# Recognition of YpdB by a helical minibinder

The target was YpdB, a transcriptional regulatory protein from Escherichia coli O157:H7.

Target sequence: MKVIIVEDEFLAQQELSWLIKEHSQMEIVGTFDDGLDVLKFLQHNRVDAIFLDINIPSLDGVLLAQNISQFAHKPFIVFITAWKEHAVEAFELEAFDYILKPYQESRITGMLQKLEAAWQQQQTSSTPAATVTRENDTINLVKDERIIVTPINDIYYAEAHEKMTFVYTRRESYVMPMNITEFCSKLPPSHFFRCHRSFCVNLNKIREIEPWFNNTYILRLKDLDFEVPVSRSKVKEFRQLMHL

Starting binder, 64 residues: SLMREIHDILGRIFEETMAEYRRRHPDAGEARIDRARQQVLDILYEARQGGRPIGKELRRVLNQ

Predicted structure:
Amino acid sequence: MKVIIVEDEFLAQQELSWLIKEHSQMEIVGTFDDGLDVLKFLQHNRVDAIFLDINIPSLDGVLLAQNISQFAHKPFIVFITAWKEHAVEAFELEAFDYILKPYQESRITGMLQKLEAAWQQQQTSSTPAATVTRENDTINLVKDERIIVTPINDIYYAEAHEKMTFVYTRRESYVMPMNITEFCSKLPPSHFFRCHRSFCVNLNKIREIEPWFNNTYILRLKDLDFEVPVSRSKVKEFRQLMHL
Amino acid sequence: SLMREIHDILGRIFEETMAEYRRRHPDAGEARIDRARQQVLDILYEARQGGRPIGKELRRVLNQ
């Protein structure tokens, strides 16, 4: 996995470089302190991820990320910055993460592990995976740097993992760079239900509803050896949906 | 039958943990008790999946 660092402060650049080397298998192929040099580099080189401070010389880091997001082979973008007011722009660009300085090392090492996992799920050119469902029958998922147009009913469940959502079909898994609330909101509520803070389930894929403690449920899925819990706060709505 | 035995064991742990929570927090309101119930349910769900860190996690809930 090839990465670059865009940071104009030498000590911050060195600290991040050390953390990447110690806690990942990523190869740092460039370090930059100027946004225009990054654009020149990317004209002839492909990278898998970019660690980017917003406040850099010559080119605003948000504007740099906007330009990079238009590439056919869009890298993962991670903002690491002291500037908290750009979190909305980072979300609109579908940044992988937004980390405020000063940071704890555990925040960086946790992000690096999730980033490597997301990259392994996506080995080819990638575009932002969070697209609005068109025609109500499909949703765009990302795997191996490709957009996979996926029938909604092929999705069995989704699970929250930090700021990402793991999406499961019968045979495949996909890593979406958004939280589960956001991902679930893009699915038709007639077929998908947020049964737990960590899970969203396809109602058509439930094989068995098992009573669980305190008047809750565990849902066993068709075709998969997997089960999901229904949290207490969701039980009333679930019973109404399932005519229980 | 093994799944039923596991269910019965986890059910006893649930009831004993919630009884102990009420003993430690006699002034807790319903919202606080409901949050604790959901936390215990989540811990027992993870135990059902084959994870076994429940003792430490249950003690954490009891102290809150």
């Amino acid at each position: 996995m090839k990465v670059i660092i865009v940071e104009d402060e030498f000590l911050a650049q060195q600290e991040l470089s050390w953390l990447i080397k110690e806690h990942s298998q990523m190869e740092i192929v460039g370090t930059f302190d100027d946004g225009l040099d990054v654009l020149k580099f990317l004209q002839h080189n492909r990278v898998d991820a970019i660690f980017l401070d917003i406040n850099i010389p010559s080119l605003d880091g948000v504007l740099l990320a906007q330009n990079i997001s238009q590439f056919a082979h869009k890298p993962f973008i991670v903002f690491i910055t002291a500037w908290k007011e750009h979190a909305v722009e980072a979300f609109e660009l579908e940044a992988f993460d937004y980390i405020l300085k000063p940071y704890q090392e555990s925040r960086i090492t946790g992000m690096l592990q999730k980033l490597e996992a997301a990259w392994q799920q996506q080995q080819t050119s990638s575009t932002p995976a969070a697209t609005v469902t068109r025609e109500n029958d499909t949703i765009n998922l990302v795997k191996d740097e490709r957009i996979i147009v996926t029938p909604i009913n092929d999705i069995y469940y989704a699970e929250a993992h930090e700021k990402m959502t793991f999406v499961y079909t019968r045979r495949e898994s996909y890593v979406m760079p958004m939280n589960i609330t956001e991902f679930c909101s893009k699915l038709p509520p007639s077929h998908f239900f947020r049964c737990h803070r960590s899970f969203c389930v396809n109602l058509n894929k439930i094989r068995e509803i098992e009573p669980w403690f305190n008047n809750t449920y565990i849902l066993r899925l068709k075709d998969l050896d997997f089960e999901v819990p229904v949290s207490r706060s969701k039980v009333k709505e679930f019973r109404q949906l399932m005519h229980l | 039958s093994l799944m039923r035995e596991i269910h019965d064991i986890l059910g006893r742990i649930f009831e004993e943990t919630m009884a102990e929570y009420r003993r430690r927090h006699p002034d807790a309101g319903e919202a606080r008790i409901d949050r604790a119930r959901q936390q215990v349910l989540d811990i027992l769900y993870e135990a059902r999946q084959g994870g076994r860190p429940i003792g430490k996690e249950l003690r954490r809930v009891l102290n809150q």

The site on YpdB combined aromatic strand residues, W212 and F213, with acidic E210, D225 and E227 and basic R197, R220 and R232. The binder faced it with two helices, the first lying against the aromatic pair and the second extending across the wider site. Every effect reported here rests on a computed assessment of a predicted interface, so neither structures nor outcomes were measured.

## 1. V61L

V61L was predicted to boost binding slightly, and the mutant became the running best. Neither valine nor leucine at this position, late in helix 2, made lasting contact with the target. Leucine generally suits a helix better than β-branched valine, so the benefit may have arisen within the binder.

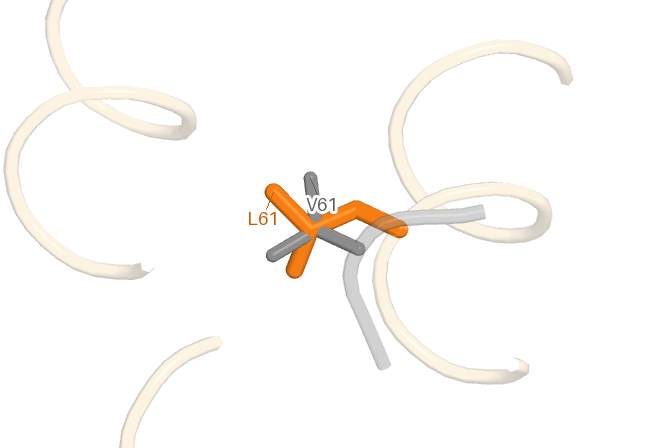
V61L, with the old side chain gray and the new one orange; target residues, blue in other close-ups, are too distant to be drawn. In every panel, a dashed line is a polar contact in that particular model; the text goes by what most predictions agree on, which may be fewer bonds.

## 2. R37I and Q39E

Together, R37I and Q39E boosted predicted binding, and both were carried forward. In helix 2, R37 had placed its positive charge beside target R232. Isoleucine kept that contact without the charge and also reached target N214, while position 39 stayed off the interface. Relief of repulsion is a plausible explanation, although the two substitutions were not tested separately.

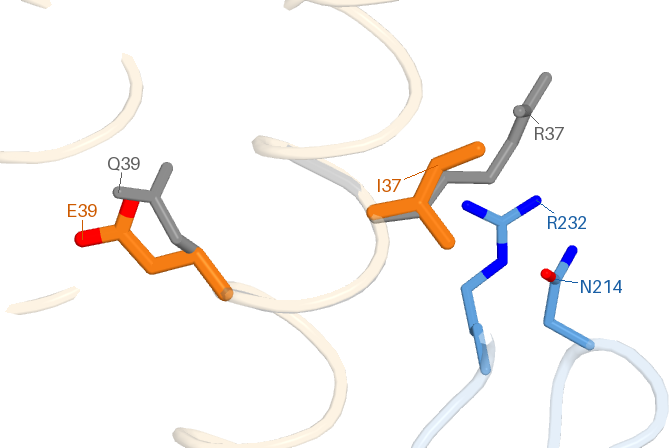
R37I and Q39E, with target N214 and R232.

## 3. H7I

H7I was predicted to diminish binding and was set aside. Like histidine, isoleucine at this helix 1 position lay against target W212 and F213, but the binder shifted. Its P26 and D27 formed polar contacts with target K84, its E30 approached the similarly charged target D97, and its D34 lost a salt bridge to target R232. A branched aliphatic group may fit the aromatic pair less well than a flat imidazole ring.

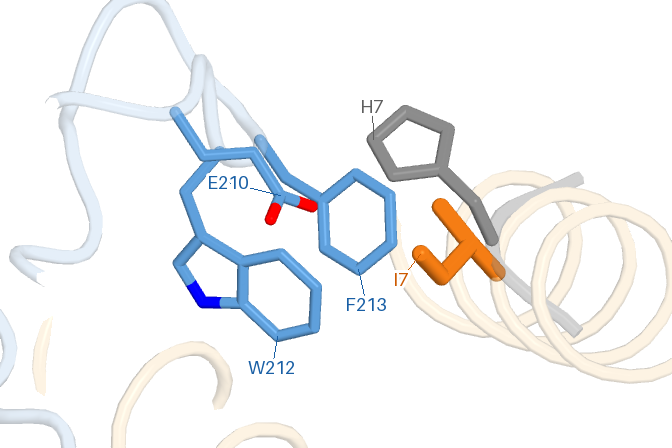
H7I, with the old binder laid onto the new pose beside target E210, W212 and F213.

## 4. G11L and L41N

Predicted binding was greatly diminished by G11L with L41N, and neither was kept. In helix 1, G11 had only grazed target F213, whereas leucine pressed against it. In helix 2, L41 had touched target F213, N214 and R232; asparagine instead met W212 and F213 and hydrogen-bonded to the F213 backbone. Crowding at position 11, loss of nonpolar surface at position 41, or both could have outweighed the new bond.

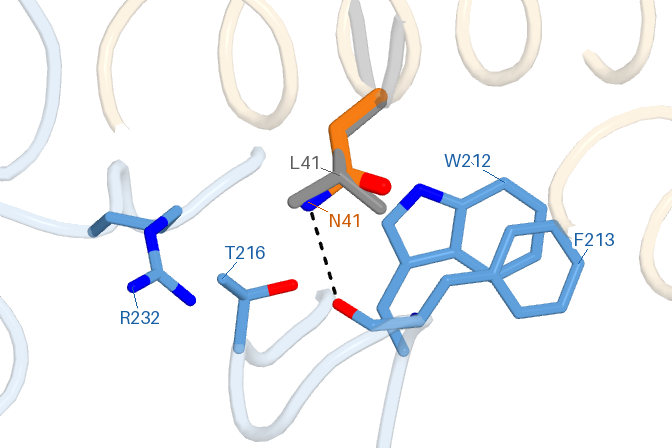
L41N, with the old binder laid onto the new pose beside target W212, F213, T216 and R232.

## 5. R48I

The R48I mutant showed sharply diminished binding in the prediction, leaving the running best unchanged. From helix 2, R48 had formed salt bridges with target E210 and E227 while resting against W212 and I218. Isoleucine offers neither arginine's charge nor its reach, which probably mattered here. The mutant could not be placed reliably on the target, so its own contacts remained unknown.

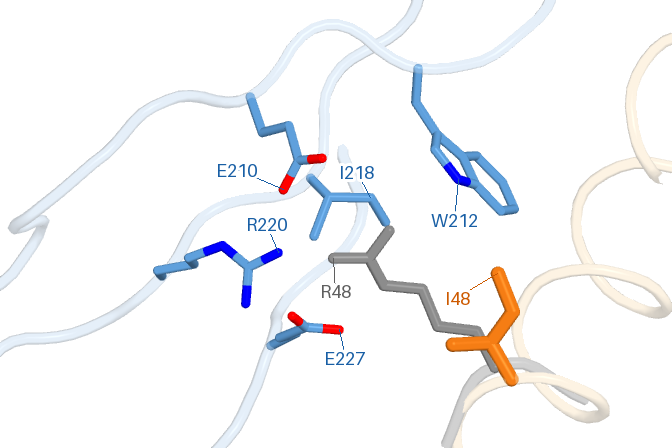
R48I, with target E210, W212, I218, R220 and E227.

## 6. H7F and Q49R

Combining H7F with Q49R was predicted to diminish binding, and the pair was dropped. Phenylalanine preserved the contacts of H7 with target W212 and F213. In helix 2, arginine gave up the hydrogen bond from Q49 to target E227 and lay against target F226 instead. Either the lost bond or the larger, less polar ring could have been responsible.

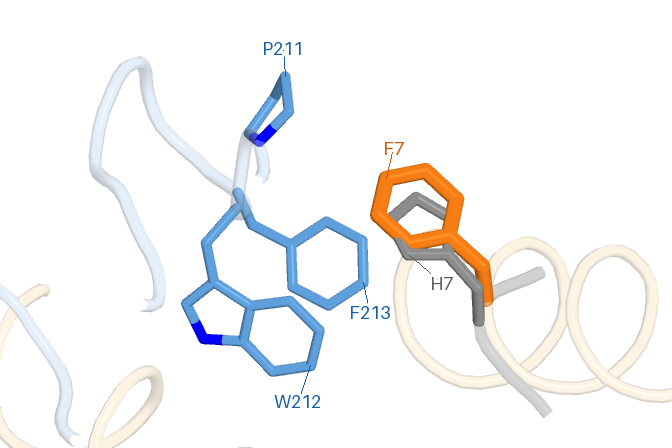
H7F, with target P211, W212 and F213.

## 7. Y45D

Y45D greatly diminished predicted binding and was not retained. This helix 2 tyrosine had nestled against target F199, V228 and P229 and hydrogen-bonded to the backbone of E227. With aspartate, the binder's placement became uncertain. A short carboxylate would presumably leave the nonpolar patch uncovered while bringing negative charge toward target E227.

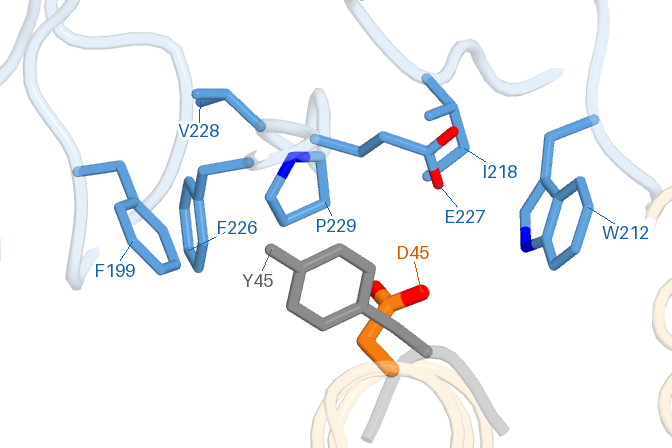
Y45D, with target F199, W212, I218, F226, E227, V228 and P229.

## 8. L10V

With L10V, modelled binding was strongly diminished, so leucine stayed. Valine still touched target F213 from helix 1, but helix 2 lost contacts: I37 with target N214, L41 with target R232, and L44 with F213. The shorter side chain may have changed how both helices settled around that ring.

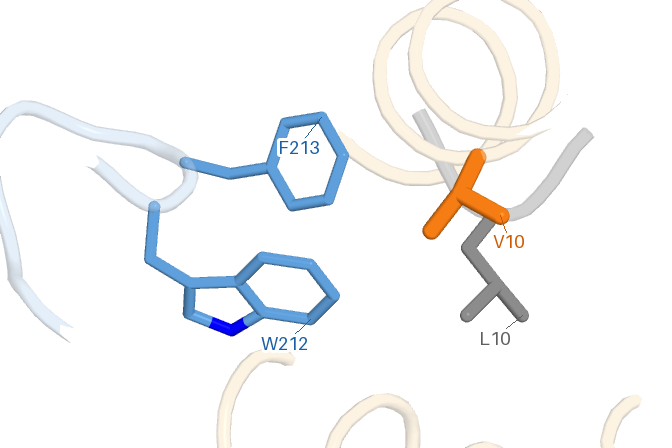
L10V, with target W212 and F213.

## 9. I37A

I37A was expected to diminish binding on the basis of the prediction, and the running best stood. Alanine touched target R232 but no longer reached N214. The binder moved, bringing its N-terminus against target A95, F96 and K114 and breaking the salt bridge between its D42 and target R197. Since alanine is also uncharged, the result suggested that bulk mattered at position 37.

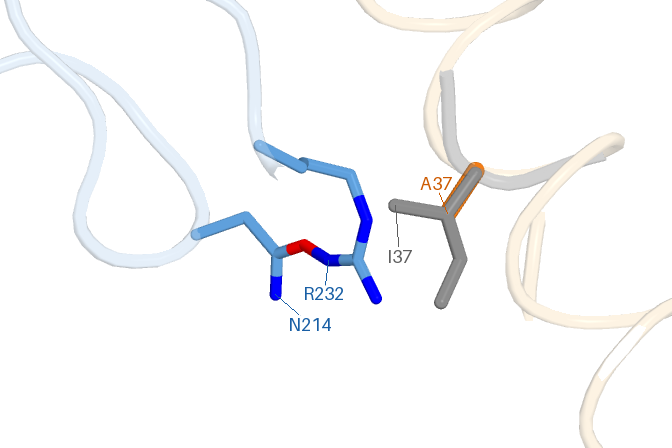
I37A, with the old binder laid onto the new pose beside target N214 and R232.

## 10. G51L

G51L gave a slight boost to predicted binding and joined the running best. Position 51 in helix 2 had no persistent target contact before or after. Its neighbour R52, however, gained salt bridges to target D225 and E227, while binder Y45 lost contact with target F199. Replacing flexible glycine may have steadied the helix and presented R52 to the acidic patch.

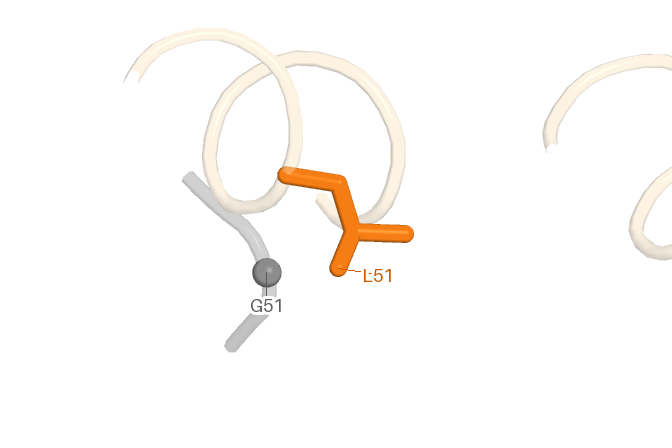
G51L, with no target residue near enough to be drawn.

## 11. R59E

R59E was predicted to boost binding a little and was adopted. Neither side chain engaged the target from this part of helix 2, so the contacts did not explain the gain. Reversing the charge may have eased repulsion among the binder's nearby basic residues.

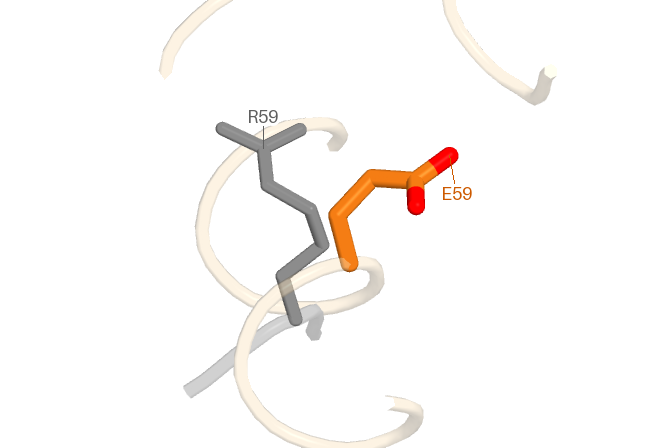
R59E, with no target residue within drawing distance.

## 12. L10V

Made in the updated running best, L10V again greatly diminished predicted binding and was discarded. Valine still met target F213, but binder H7 lost target W212, F14 lost F213, and I37 lost N214. New contacts from binder L41 and Y45 to target W212 evidently did not compensate. The same outcome in two backgrounds suggested that leucine's length and shape helped seat the surrounding side chains.

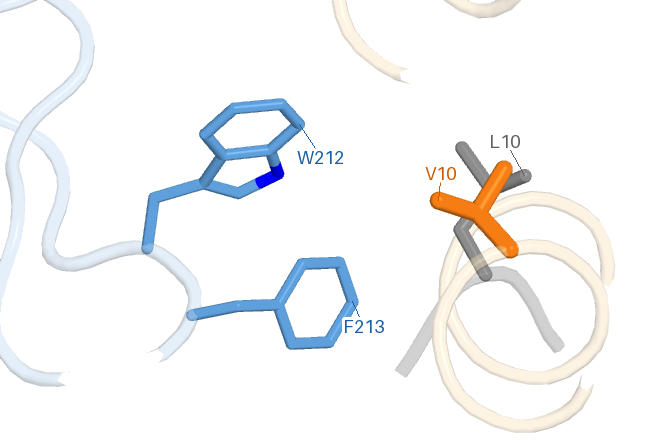
L10V, beside target W212 and F213.

## 13. H7W

H7W was predicted to diminish binding severely, and histidine was retained. Tryptophan still lay against target W212 and F213, but binder L10 lost its contact with F213 and binder R52 its salt bridge to target E227. The bulky indole may have displaced its neighbours. Isoleucine and phenylalanine had reached the same aromatic pair, so precise fit appeared to matter more than contact alone.

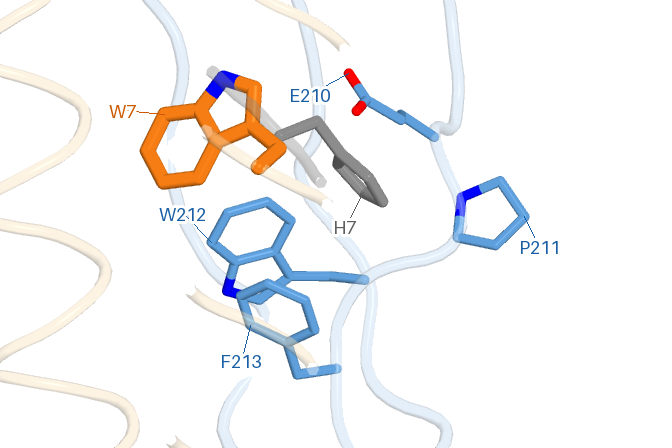
H7W, with target E210, P211, W212 and F213.

## 14. I37F

I37F left predicted binding essentially unchanged, and the running best kept isoleucine. Both side chains touched target N214 and R232. Taken with the alanine mutant, this suggested that position 37 favored a nonpolar group large enough to span both residues, with some freedom of shape.

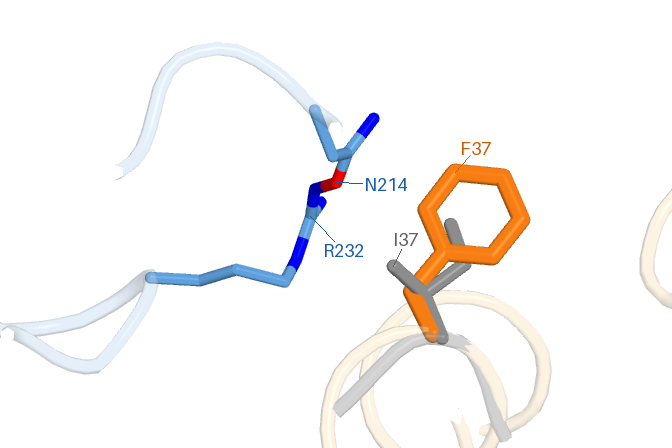
I37F, with target N214 and R232.

## 15. I9T, E20A and A31E

The combination of I9T, E20A and A31E slightly boosted computed binding and became the running best. Positions 9 and 20 in helix 1 and position 31 in helix 2 lacked stable target contacts in either form. The interface therefore offered no explanation, and no single substitution could be credited.

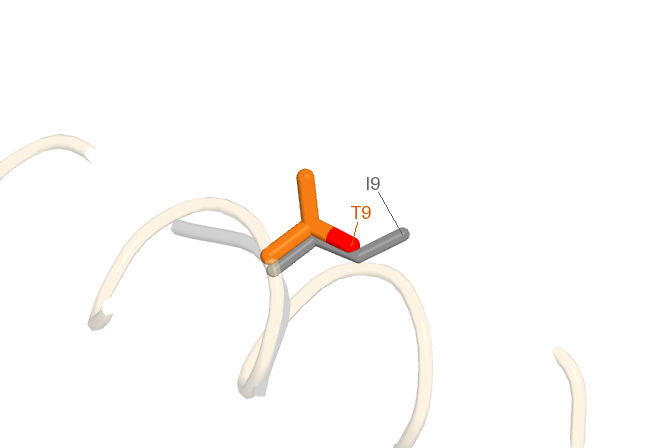
I9T, with no target residue close enough to appear.

## 16. R48L

R48L sharply diminished modelled binding and was not carried forward. Leucine kept contact with target W212 but lost I218 and the salt bridges to E210 and E227. Binder R52 gained a bridge to target E210 while losing one to D225, and binder E39 paired with target R197. As with isoleucine, a purely nonpolar side chain seemed unable to replace arginine's long stem and charged tip.

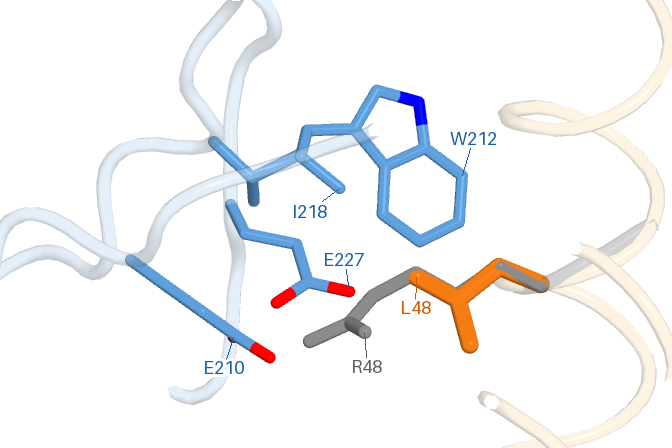
R48L, with target E210, W212, I218 and E227.

## 17. G11A, R48I and K56N

Together, G11A, R48I and K56N were predicted to diminish binding greatly, and all were dropped. A11 rested against target F213, while binder L10 and F14 lost contact with that ring. I48 met target W212 and F213 without arginine's salt bridges. Further along helix 2, N56 merely brushed target D225, with which lysine had formed an ion pair. R48I alone had caused a large predicted loss earlier and may have sufficed here, leaving the effects of the other substitutions unresolved.

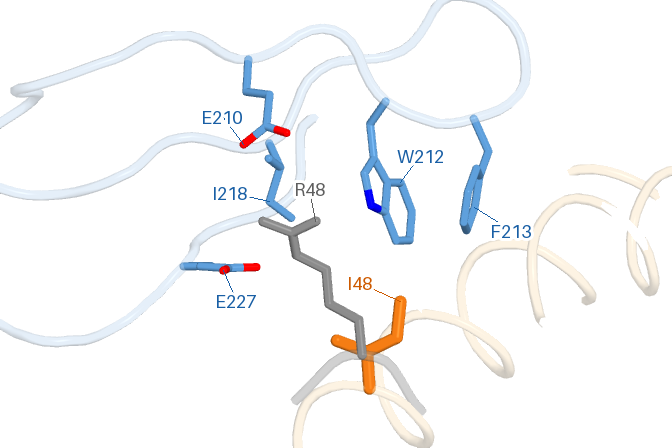
R48I, with target E210, W212, F213, I218 and E227.

## 18. G11I and D42Y

G11I with D42Y greatly diminished predicted binding, and the running best stood. Binder D42, in helix 2, had hydrogen-bonded to target H196 and formed a salt bridge with R197, while G11 had lain just beside target F213. No dependable arrangement emerged for the mutant. Crowding of F213 and loss of the charge pair were both plausible causes, but neither substitution was tested alone.

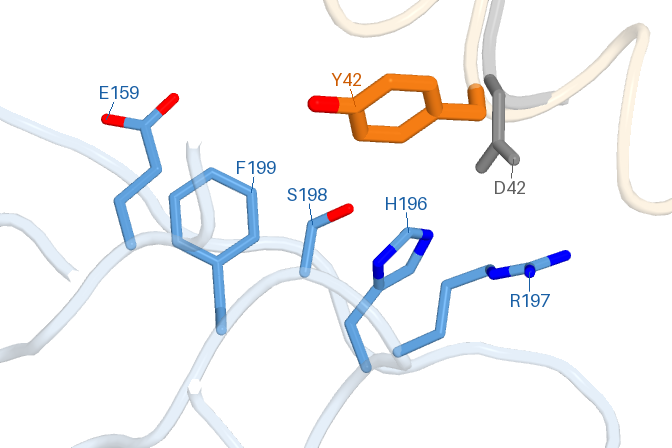
D42Y, with target E159, H196, R197, S198 and F199.

## The resulting design

The overall best was mutant 15, carrying I9T, E20A, A31E, R37I, Q39E, G51L, R59E and V61L. Collectively, these substitutions were predicted to boost binding greatly over the start, although only position 37 among them held steady contact with the target.

Final sequence: SLMREIHDTLGRIFEETMAAYRRRHPDAGEERIDRAIQEVLDILYEARQGLRPIGKELERLLNQ

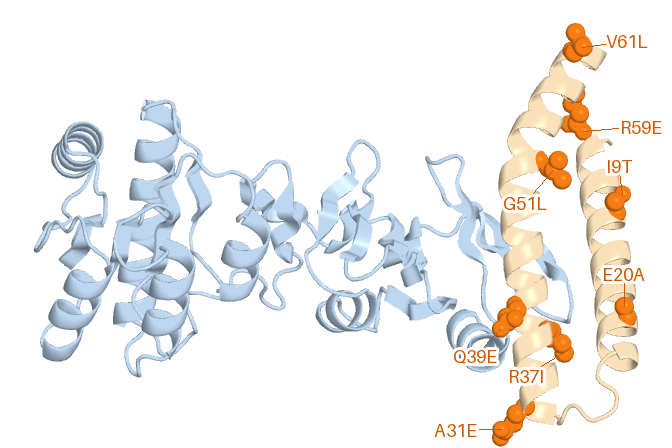
The final complex, with the target pale blue, the binder pale orange and side chains that differ from the start as orange spheres.

## What YpdB wants from a binder

The predictions favored a closely fitted surface around target W212 and F213, built from binder H7, L10, F14, L41 and L44. Histidine was preferred to isoleucine or tryptophan at position 7, and leucine strongly to valine at 10. Glycine at 11 and leucine at 41 remained prudent choices, although their replacements were only tested alongside other substitutions.

Along helix 2, the predictions favored tyrosine at 45 against target F199, V228 and P229, and arginine at 48 to bridge target E210 and E227. Binder Q49, R52 and K56 added polar contacts with the acidic patch, while D34 and D42 paired with target R232 and R197. Position 37 was best served by a sizeable nonpolar residue, and helix-friendly substitutions away from the interface brought small gains.

The features to avoid, by these predictions, were a short acidic residue at 45, an aliphatic residue at 48, a misfitting side chain beside target F213 and, probably, a positive charge next to target R232.